# Mutating a minibinder against a Chloroflexota glutaredoxin domain

The target was a glutaredoxin domain-containing protein from Chloroflexota.

Target sequence: MTQPTSEIVMYTHPDCPFSAAAKMDYRRNKTPYTEIDLGQQPEKIPELTALTNGERITPVIVEGSQVTIGFKGQY

Starting minibinder: SNYVAEFRRIVKAKSISEIARQLRRLIARILKALDPNEPEDRIAINALRLIRRELKKAGGKDEKAIRKLANKVQVVLEAMQ

Co-folded model of the target and the binder:
């Protein structure tokens, strides 16, 4: 049975303070998400750059068809 | 403690080197107060350690780099509240 997607996926990097801020904000608000840490899974970098027109920008937050670049507009 | 208020006072200092020095001091105090056994604190610890390292690399003269790092500190501090 396919469920409606409500999963939030966050692409992060350990060297990115905006990724850290996004994770802390989502945790504080109890908003569940799946993290893809690009330091731990560098093979996923092409997934990220496909979402950003080739730029290595984090965080990127995906929910369904919605893609948000950055955290509060910062990256 | 009210780290955001202290941050706002720091970034009004007269020189960029004073801003950089006081930011490193604020970060050190926060790192001493955080609990590495708490998951949310670990996130903040990792981010702040990185910013401190980058502040040290920037030295006291690179205003553009120091102001970018100050913004990163602010974002982390606001997320900690």
């Amino acid at each position: 049975m396919t469920q409606p997607t409500s999963e939030i996926v966050m692409y992060t990097h350990p060297d990115c303070p905006f990724s850290a801020a996004a994770k802390m904000d989502y945790r504080r608000n109890k908003t569940p998400y799946t993290e893809i840490d690009l330091g731990q899974q560098p093979e996923k970098i092409p997934e990220l750059t496909a979402l950003t027109n080739g730029e290595r920008i984090t965080p990127v937050i995906v929910e369904g068809s919605q893609v948000t670049i950055g955290f509060k507009g910062q990256y | 403690s009210n780290y955001v208020a202290e941050f706002r006072r720091i970034v009004k200092a007269k020189s960029i080197s004073e801003i950089a020095r006081q930011l490193r001091r604020l970060i050190a105090r926060i790192l001493k107060a955080l609990d590495p056994n708490e998951p949310e604190d670990r996130i903040a610890i990792n981010a702040l350690r990185l910013i401190r390292r980058e502040l040290k690399k920037a030295g006291g003269k690179d205003e553009k780099a120091i102001r970018k790092l100050a913004n990163k500190v602010q974002v982390v501090l606001e997320a900690m509240q």

All structures and binding outcomes here are computed predictions, with nothing measured.

Step 1 made the binder mutations N71D, V75M and Q81N, and predicted affinity decreased sharply. In the starting design, which was the first baseline, N71 hydrogen-bonded to target Q74, V75 rested against target F18, and Q81 made a backbone hydrogen bond with target R28. The variant could not be placed reliably on the target, so the individual effects were unclear.

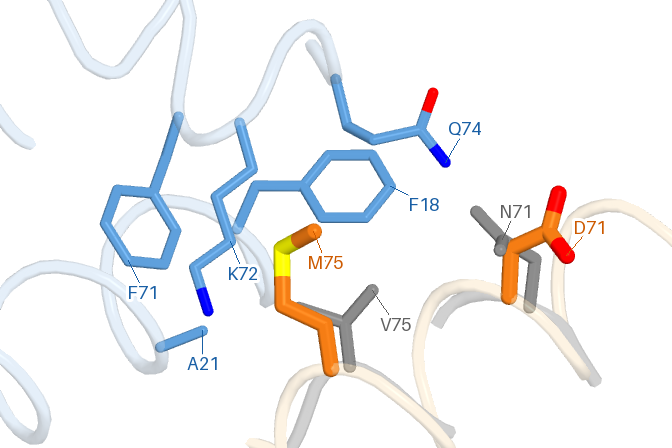
Binder V75M and N71D, with old side chains in gray, new ones in orange, and target F18, F71 and Q74 in blue. These views use one predicted model apiece and draw its polar contacts as dashes; the text goes by what most predictions agree on, which may be fewer bonds.

Step 2 combined E40F, I43D, A47I and V75D, a set strongly disfavored by the calculation. Binder E40 and A47 had only grazed the target, while I43 lay against target A20, K23 and M24, and V75 against F18. Two hydrophobic contact residues became charged at once, a possible cause, though there was no dependable pose to inspect.

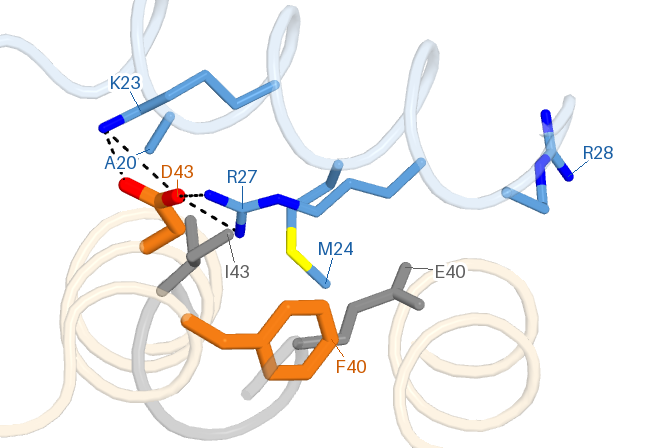
Binder I43D and E40F beside target K23, M24 and R27.

Step 3 tested I43D alone, and it was predicted to be harmless. The aspartate kept the isoleucine's contacts with target A20, K23 and M24 and added salt bridges to K23 and R27. Pairing with these positive charges may have offset the loss of hydrophobic surface. With no clear gain, the baseline stayed.

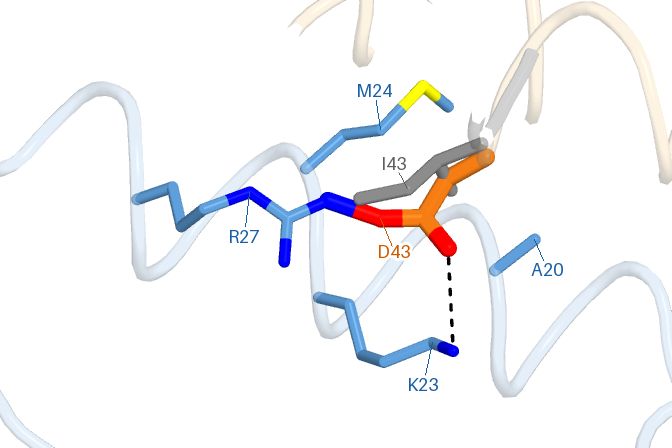
Binder I43D with target A20, K23, M24 and R27.

Step 4 tested V75D alone, which was predicted to diminish binding severely. The valine's contact with target F18 gave way to an uncertain pose. Pulling a carboxylate out of water to face an aromatic ring is costly, which probably explains the result in this baseline. This mutation could have been enough to sink step 2.

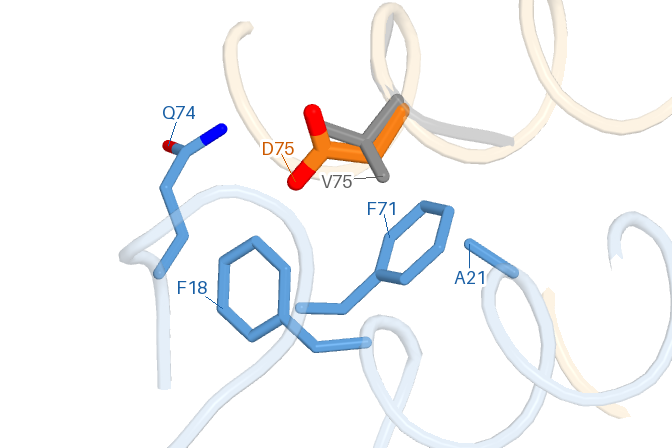
Binder V75D laid onto the earlier pose, near target F18, A21 and F71.

Step 5 introduced I51V, A79D, M80S and Q81E, together predicted to destabilize the complex greatly. Binder I51 had touched target P17, A79 had met A21 and M24, and M80 had also reached M24. Both A79 and Q81 had backbone hydrogen bonds with target R28. No convincing complex emerged, perhaps because the set removed nonpolar surface and put charge beside a hydrophobic patch.

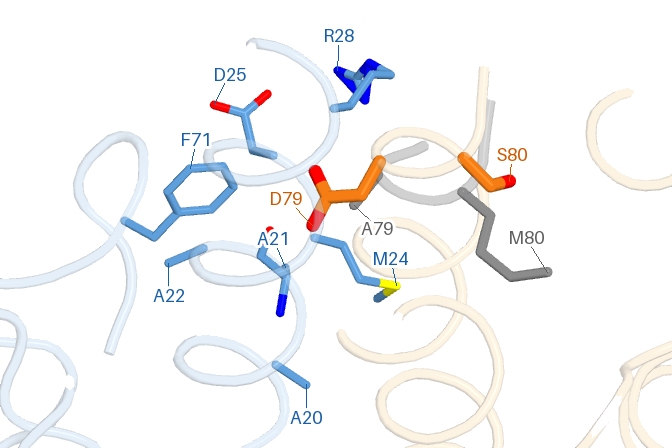
Binder A79D and M80S laid onto the earlier pose, near target A21, M24, D25 and R28.

Step 6 made E40F, and predicted affinity increased. The glutamate had only brushed target M24 and R27, whereas the phenylalanine settled against M24. Aromatic rings pair well with methionine's flexible, sulfur-containing side chain, a likely source of the gain. This design became the baseline.

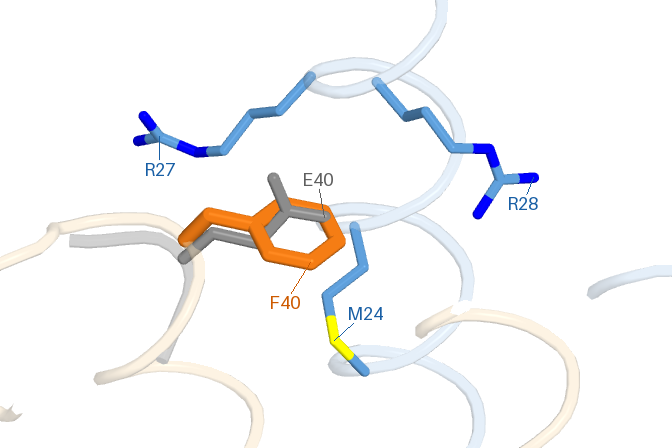
Binder E40F with target M24, R27 and R28.

Step 7 tried F40Q, I43E, K72F and A79Q, which were predicted to be very harmful. Binder F40, I43 and A79 had all touched target M24, and binder K72 had lain across target P17 and F18. Surrounding the methionine with polar groups may have been the problem, but the pose was unresolved and no mutation could be singled out.

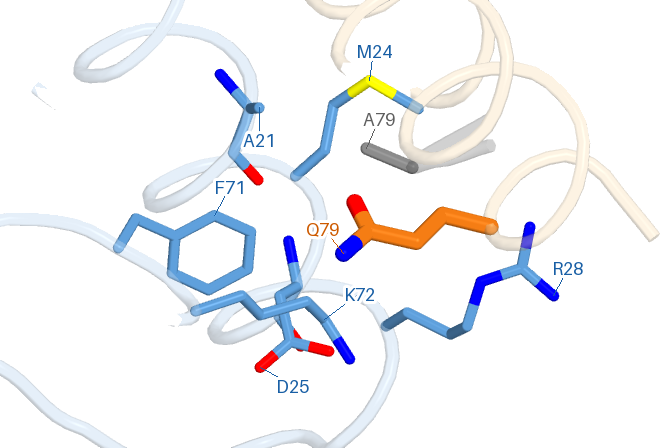
Binder A79Q near target A21, M24, D25 and R28.

With A44L, L50F and N71H in step 8, predicted affinity decreased steeply. The original residues had contacted target M24, D15 and Q74, respectively. Each replacement was bulkier, so crowding was plausible, although the calculation gave no trustworthy arrangement to confirm it.

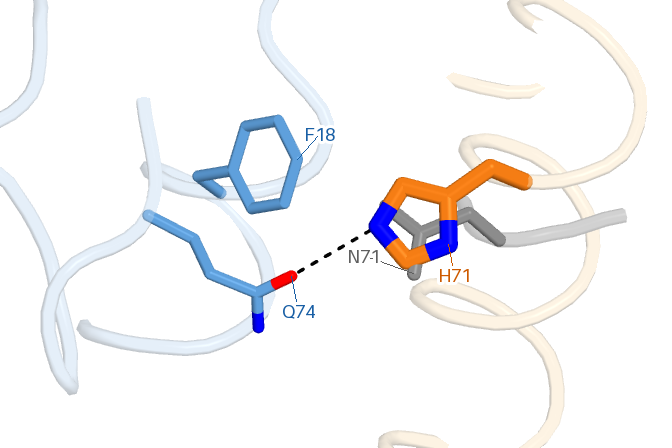
Binder N71H with target F18 and Q74.

Step 9 brought together R25K, V75D and Q81N, and the calculation heavily disfavored them. Binder R25 had no lasting contact with the target, while V75 met target F18 and Q81 bonded to R28 through the backbone. As in step 4, no well-defined pose appeared, making V75D the leading suspect.

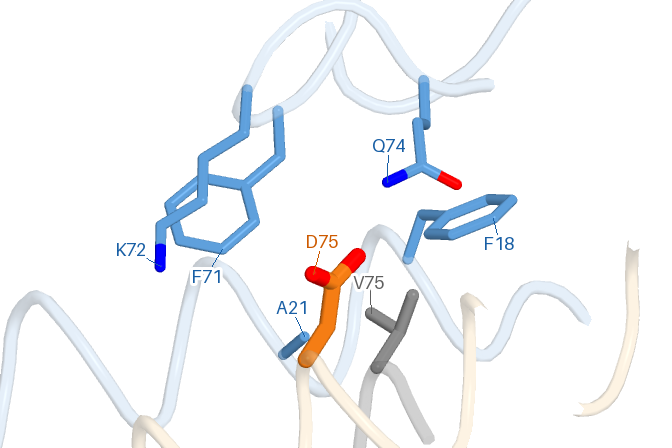
Binder V75D near target F18, A21, F71 and K72.

Step 10 made R8K, I43D and K72L, which were predicted to boost binding. Binder position 8 stayed out of the interface. D43 touched less of the target than isoleucine had, but kept M24 and formed a salt bridge with R27. L72 retained the lysine's contacts with target P17 and F18 and also reached A21 and F71.

Leucine's fit to that nonpolar patch was an attractive explanation, since I43D had been neutral earlier, but K72L was never tested alone. Other contacts moved too: binder R53 gained a salt bridge and a backbone hydrogen bond with target D15, binder M80 left target M24, and binder V75 left target F18. All three mutations entered the baseline.

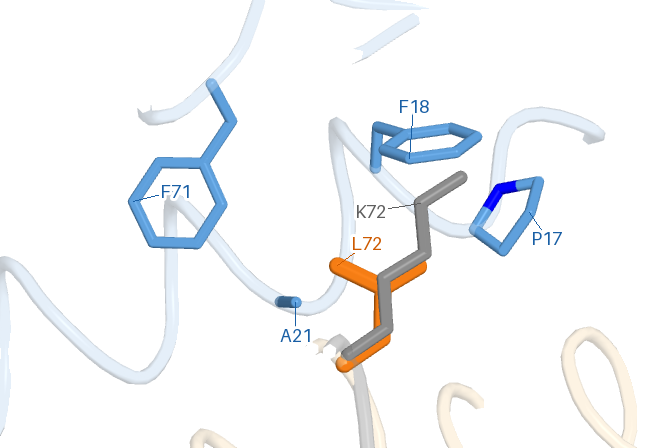
Binder K72L with target P17, F18, A21 and F71, the old binder laid onto the new pose.

Step 11 applied V75D to this baseline, and predicted affinity was essentially unchanged. The valine now sat against target A21, D25 and F71. The aspartate kept F71 and formed a salt bridge with target K72. Away from target F18 and paired with a positive charge, it apparently cost little, showing how much a mutation's effect can depend on its surroundings. The baseline kept valine.

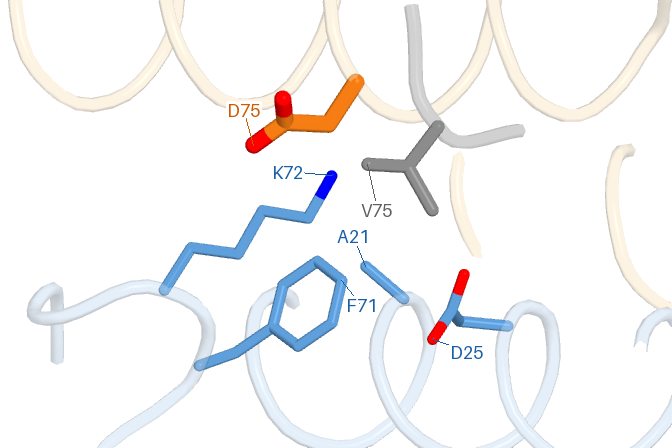
Binder V75D with target A21, D25, F71 and K72.

Step 12 combined D43Q, I51Y, K68Y and E78Q, and was predicted to diminish binding greatly. Q43 traded the salt bridge with target R27 for hydrogen bonds. Y68 kept target F18 but lost Q74 and the bond to the Y75 backbone, while Q78 lost a backbone hydrogen bond with target R28. Y51 made new bonds to the target backbone at P17 and A21, which seemingly could not repay those losses.

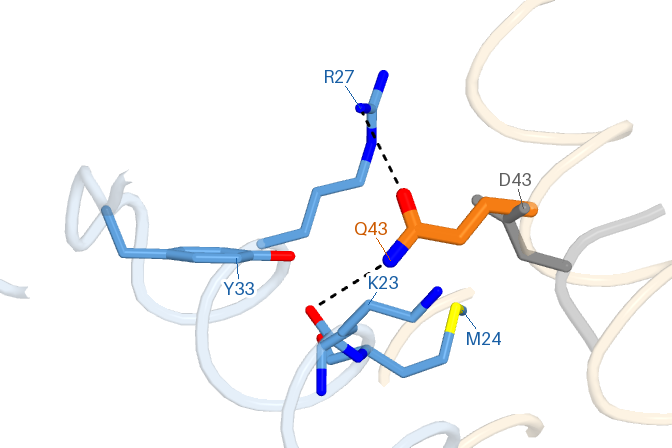
Binder D43Q with target K23, M24 and R27.

In step 13, E54Q was predicted to be harmful. Both side chains rested on target P17, so the local contact did not explain it. Elsewhere, hydrogen bonds from binder R53 to the target D15 backbone and from binder N71 to target Q74 disappeared, suggesting an indirect effect.

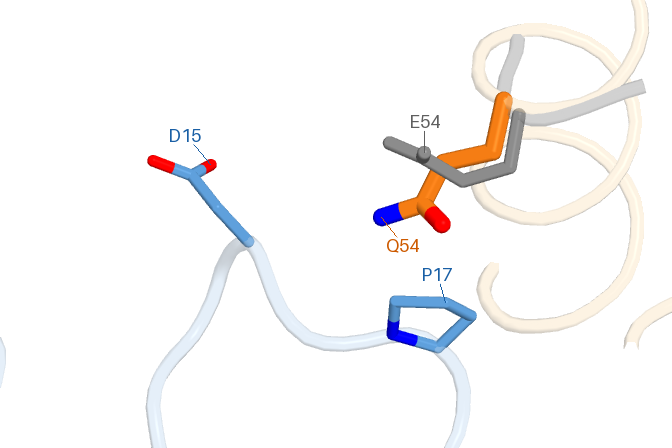
Binder E54Q beside target D15 and P17.

Step 14 introduced R53P, predicted to destabilize the complex severely. The arginine had held target D15 through a salt bridge and a hydrogen bond to its backbone, and proline made no persistent contact. Proline also lacks the amide hydrogen a helix needs. Distortion of the binder's third helix might explain why distant contacts, including binder F40 with target M24, were lost as well.

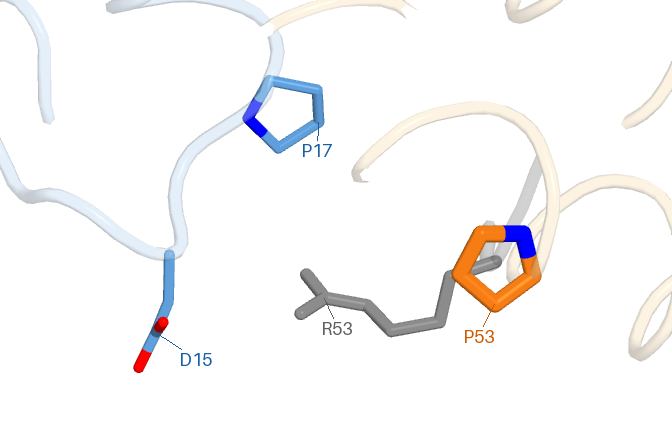
Binder R53P beside target D15 and P17.

Step 15 made V76Y, and predicted affinity decreased by a large margin. The tyrosine kept valine's contact with target M24 and added hydrogen bonds to the backbone of A20 and A21. However, binder K68 and N71 lost interactions with target Q74, and binder A79 left M24. The large ring may have wedged the fourth helix out of position.

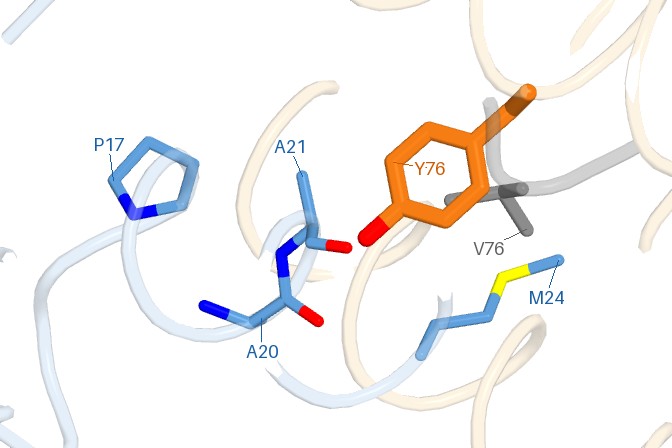
Binder V76Y with target A20, A21 and M24.

Step 16 tried A44V, A47V, E54Q and V75D, a combination predicted to be helpful. Where A47 had touched only target A20, V47 reached A20, A21 and M24, while V44 largely withdrew from M24. Q54 stayed on target P17, and D75 again left target A21 and D25 and paired with target K72. Alone, E54Q had been disfavored and V75D neutral, so fuller packing at 47 was a plausible contributor, though it was not isolated. All four mutations joined the baseline.

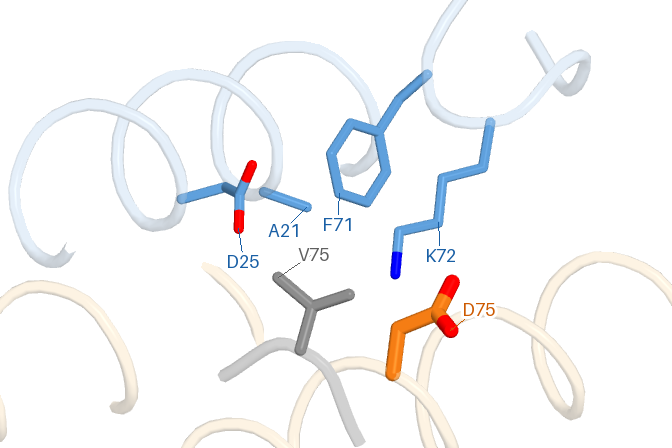
Binder V75D near target A21, D25, F71 and K72.

Step 17 tested N71F, which was predicted to leave binding about the same. The asparagine's hydrogen bond to target Q74 was replaced by a ring lying against target K72 and Q74. The extra packing may have balanced the missing bond, and the baseline kept asparagine.

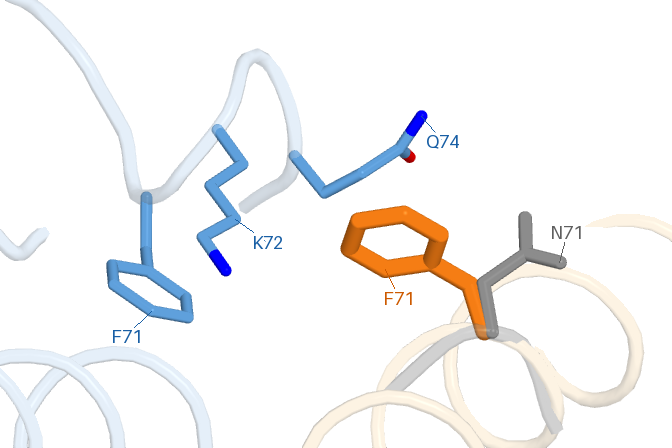
Binder N71F with target F71, K72 and Q74.

Step 18 made N46I, L50Y, K68Q and D75I, and was disfavored by the calculation. The binder shifted on the target. I46 picked up target P17, and Y50 left target D15 while adding F18 and Q74. Q68 lost the lysine's hold on target F18 and Y75, and I75 gave up the salt bridge with target K72 for contacts with M24, D25 and R28. The lost interactions may have outweighed the new ones, and the set was dropped.

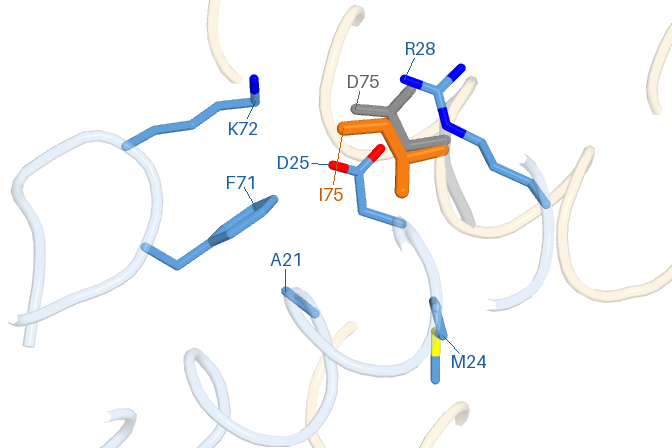
Binder D75I with target M24, D25, R28, F71 and K72, the old binder laid onto the new pose.

The best design came from step 16, with predicted affinity far above that of the start. It carried R8K, E40F, I43D, A44V, A47V, E54Q, K72L and V75D.

Final sequence: SNYVAEFKRIVKAKSISEIARQLRRLIARILKALDPNEPFDRDVINVLRLIRRQLKKAGGKDEKAIRKLANLVQDVLEAMQ

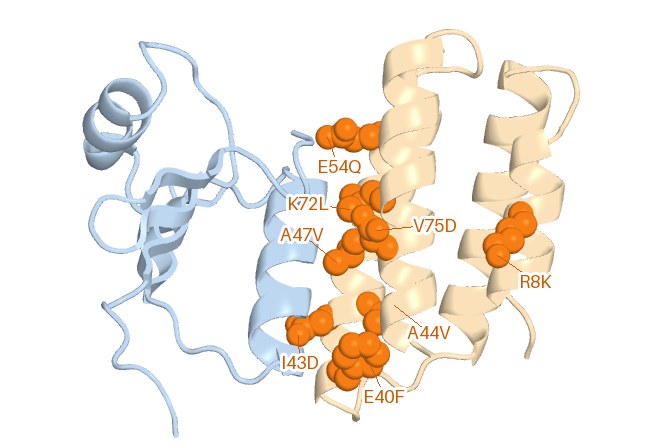
The final complex, with the target in pale blue, the binder in pale orange, and side chains that differ from the start as orange spheres.

The predictions favored a binder whose third and fourth helices covered the target's nonpolar surface. In the confidently modeled final interface, that meant an aromatic ring at binder 40 against target M24 and R28, a compact valine at 47 over A20, A21 and M24, and leucine at 72 among P17, F18, A21 and F71. Of these, only F40 was shown to help on its own. Binder L50 and Q54 added cover over target P17, and A79 rested on target R28.

Around that patch, the favored design matched charges: binder D43 with target R27, binder R53 with target D15, and binder D75 with target K72. The two aspartates were at best neutral alone, so a salt bridge did not guarantee a gain. Binder K68 reached target F18 and the Y75 backbone, and position 71 accepted either asparagine or phenylalanine beside target Q74.

The calculations argued against proline at binder 53, tyrosine at 76, E54Q on its own, and aspartate at 75 while that position faced target F18. Sets that replaced binder K68 or made A79 polar were also disfavored, though the blame there remained uncertain.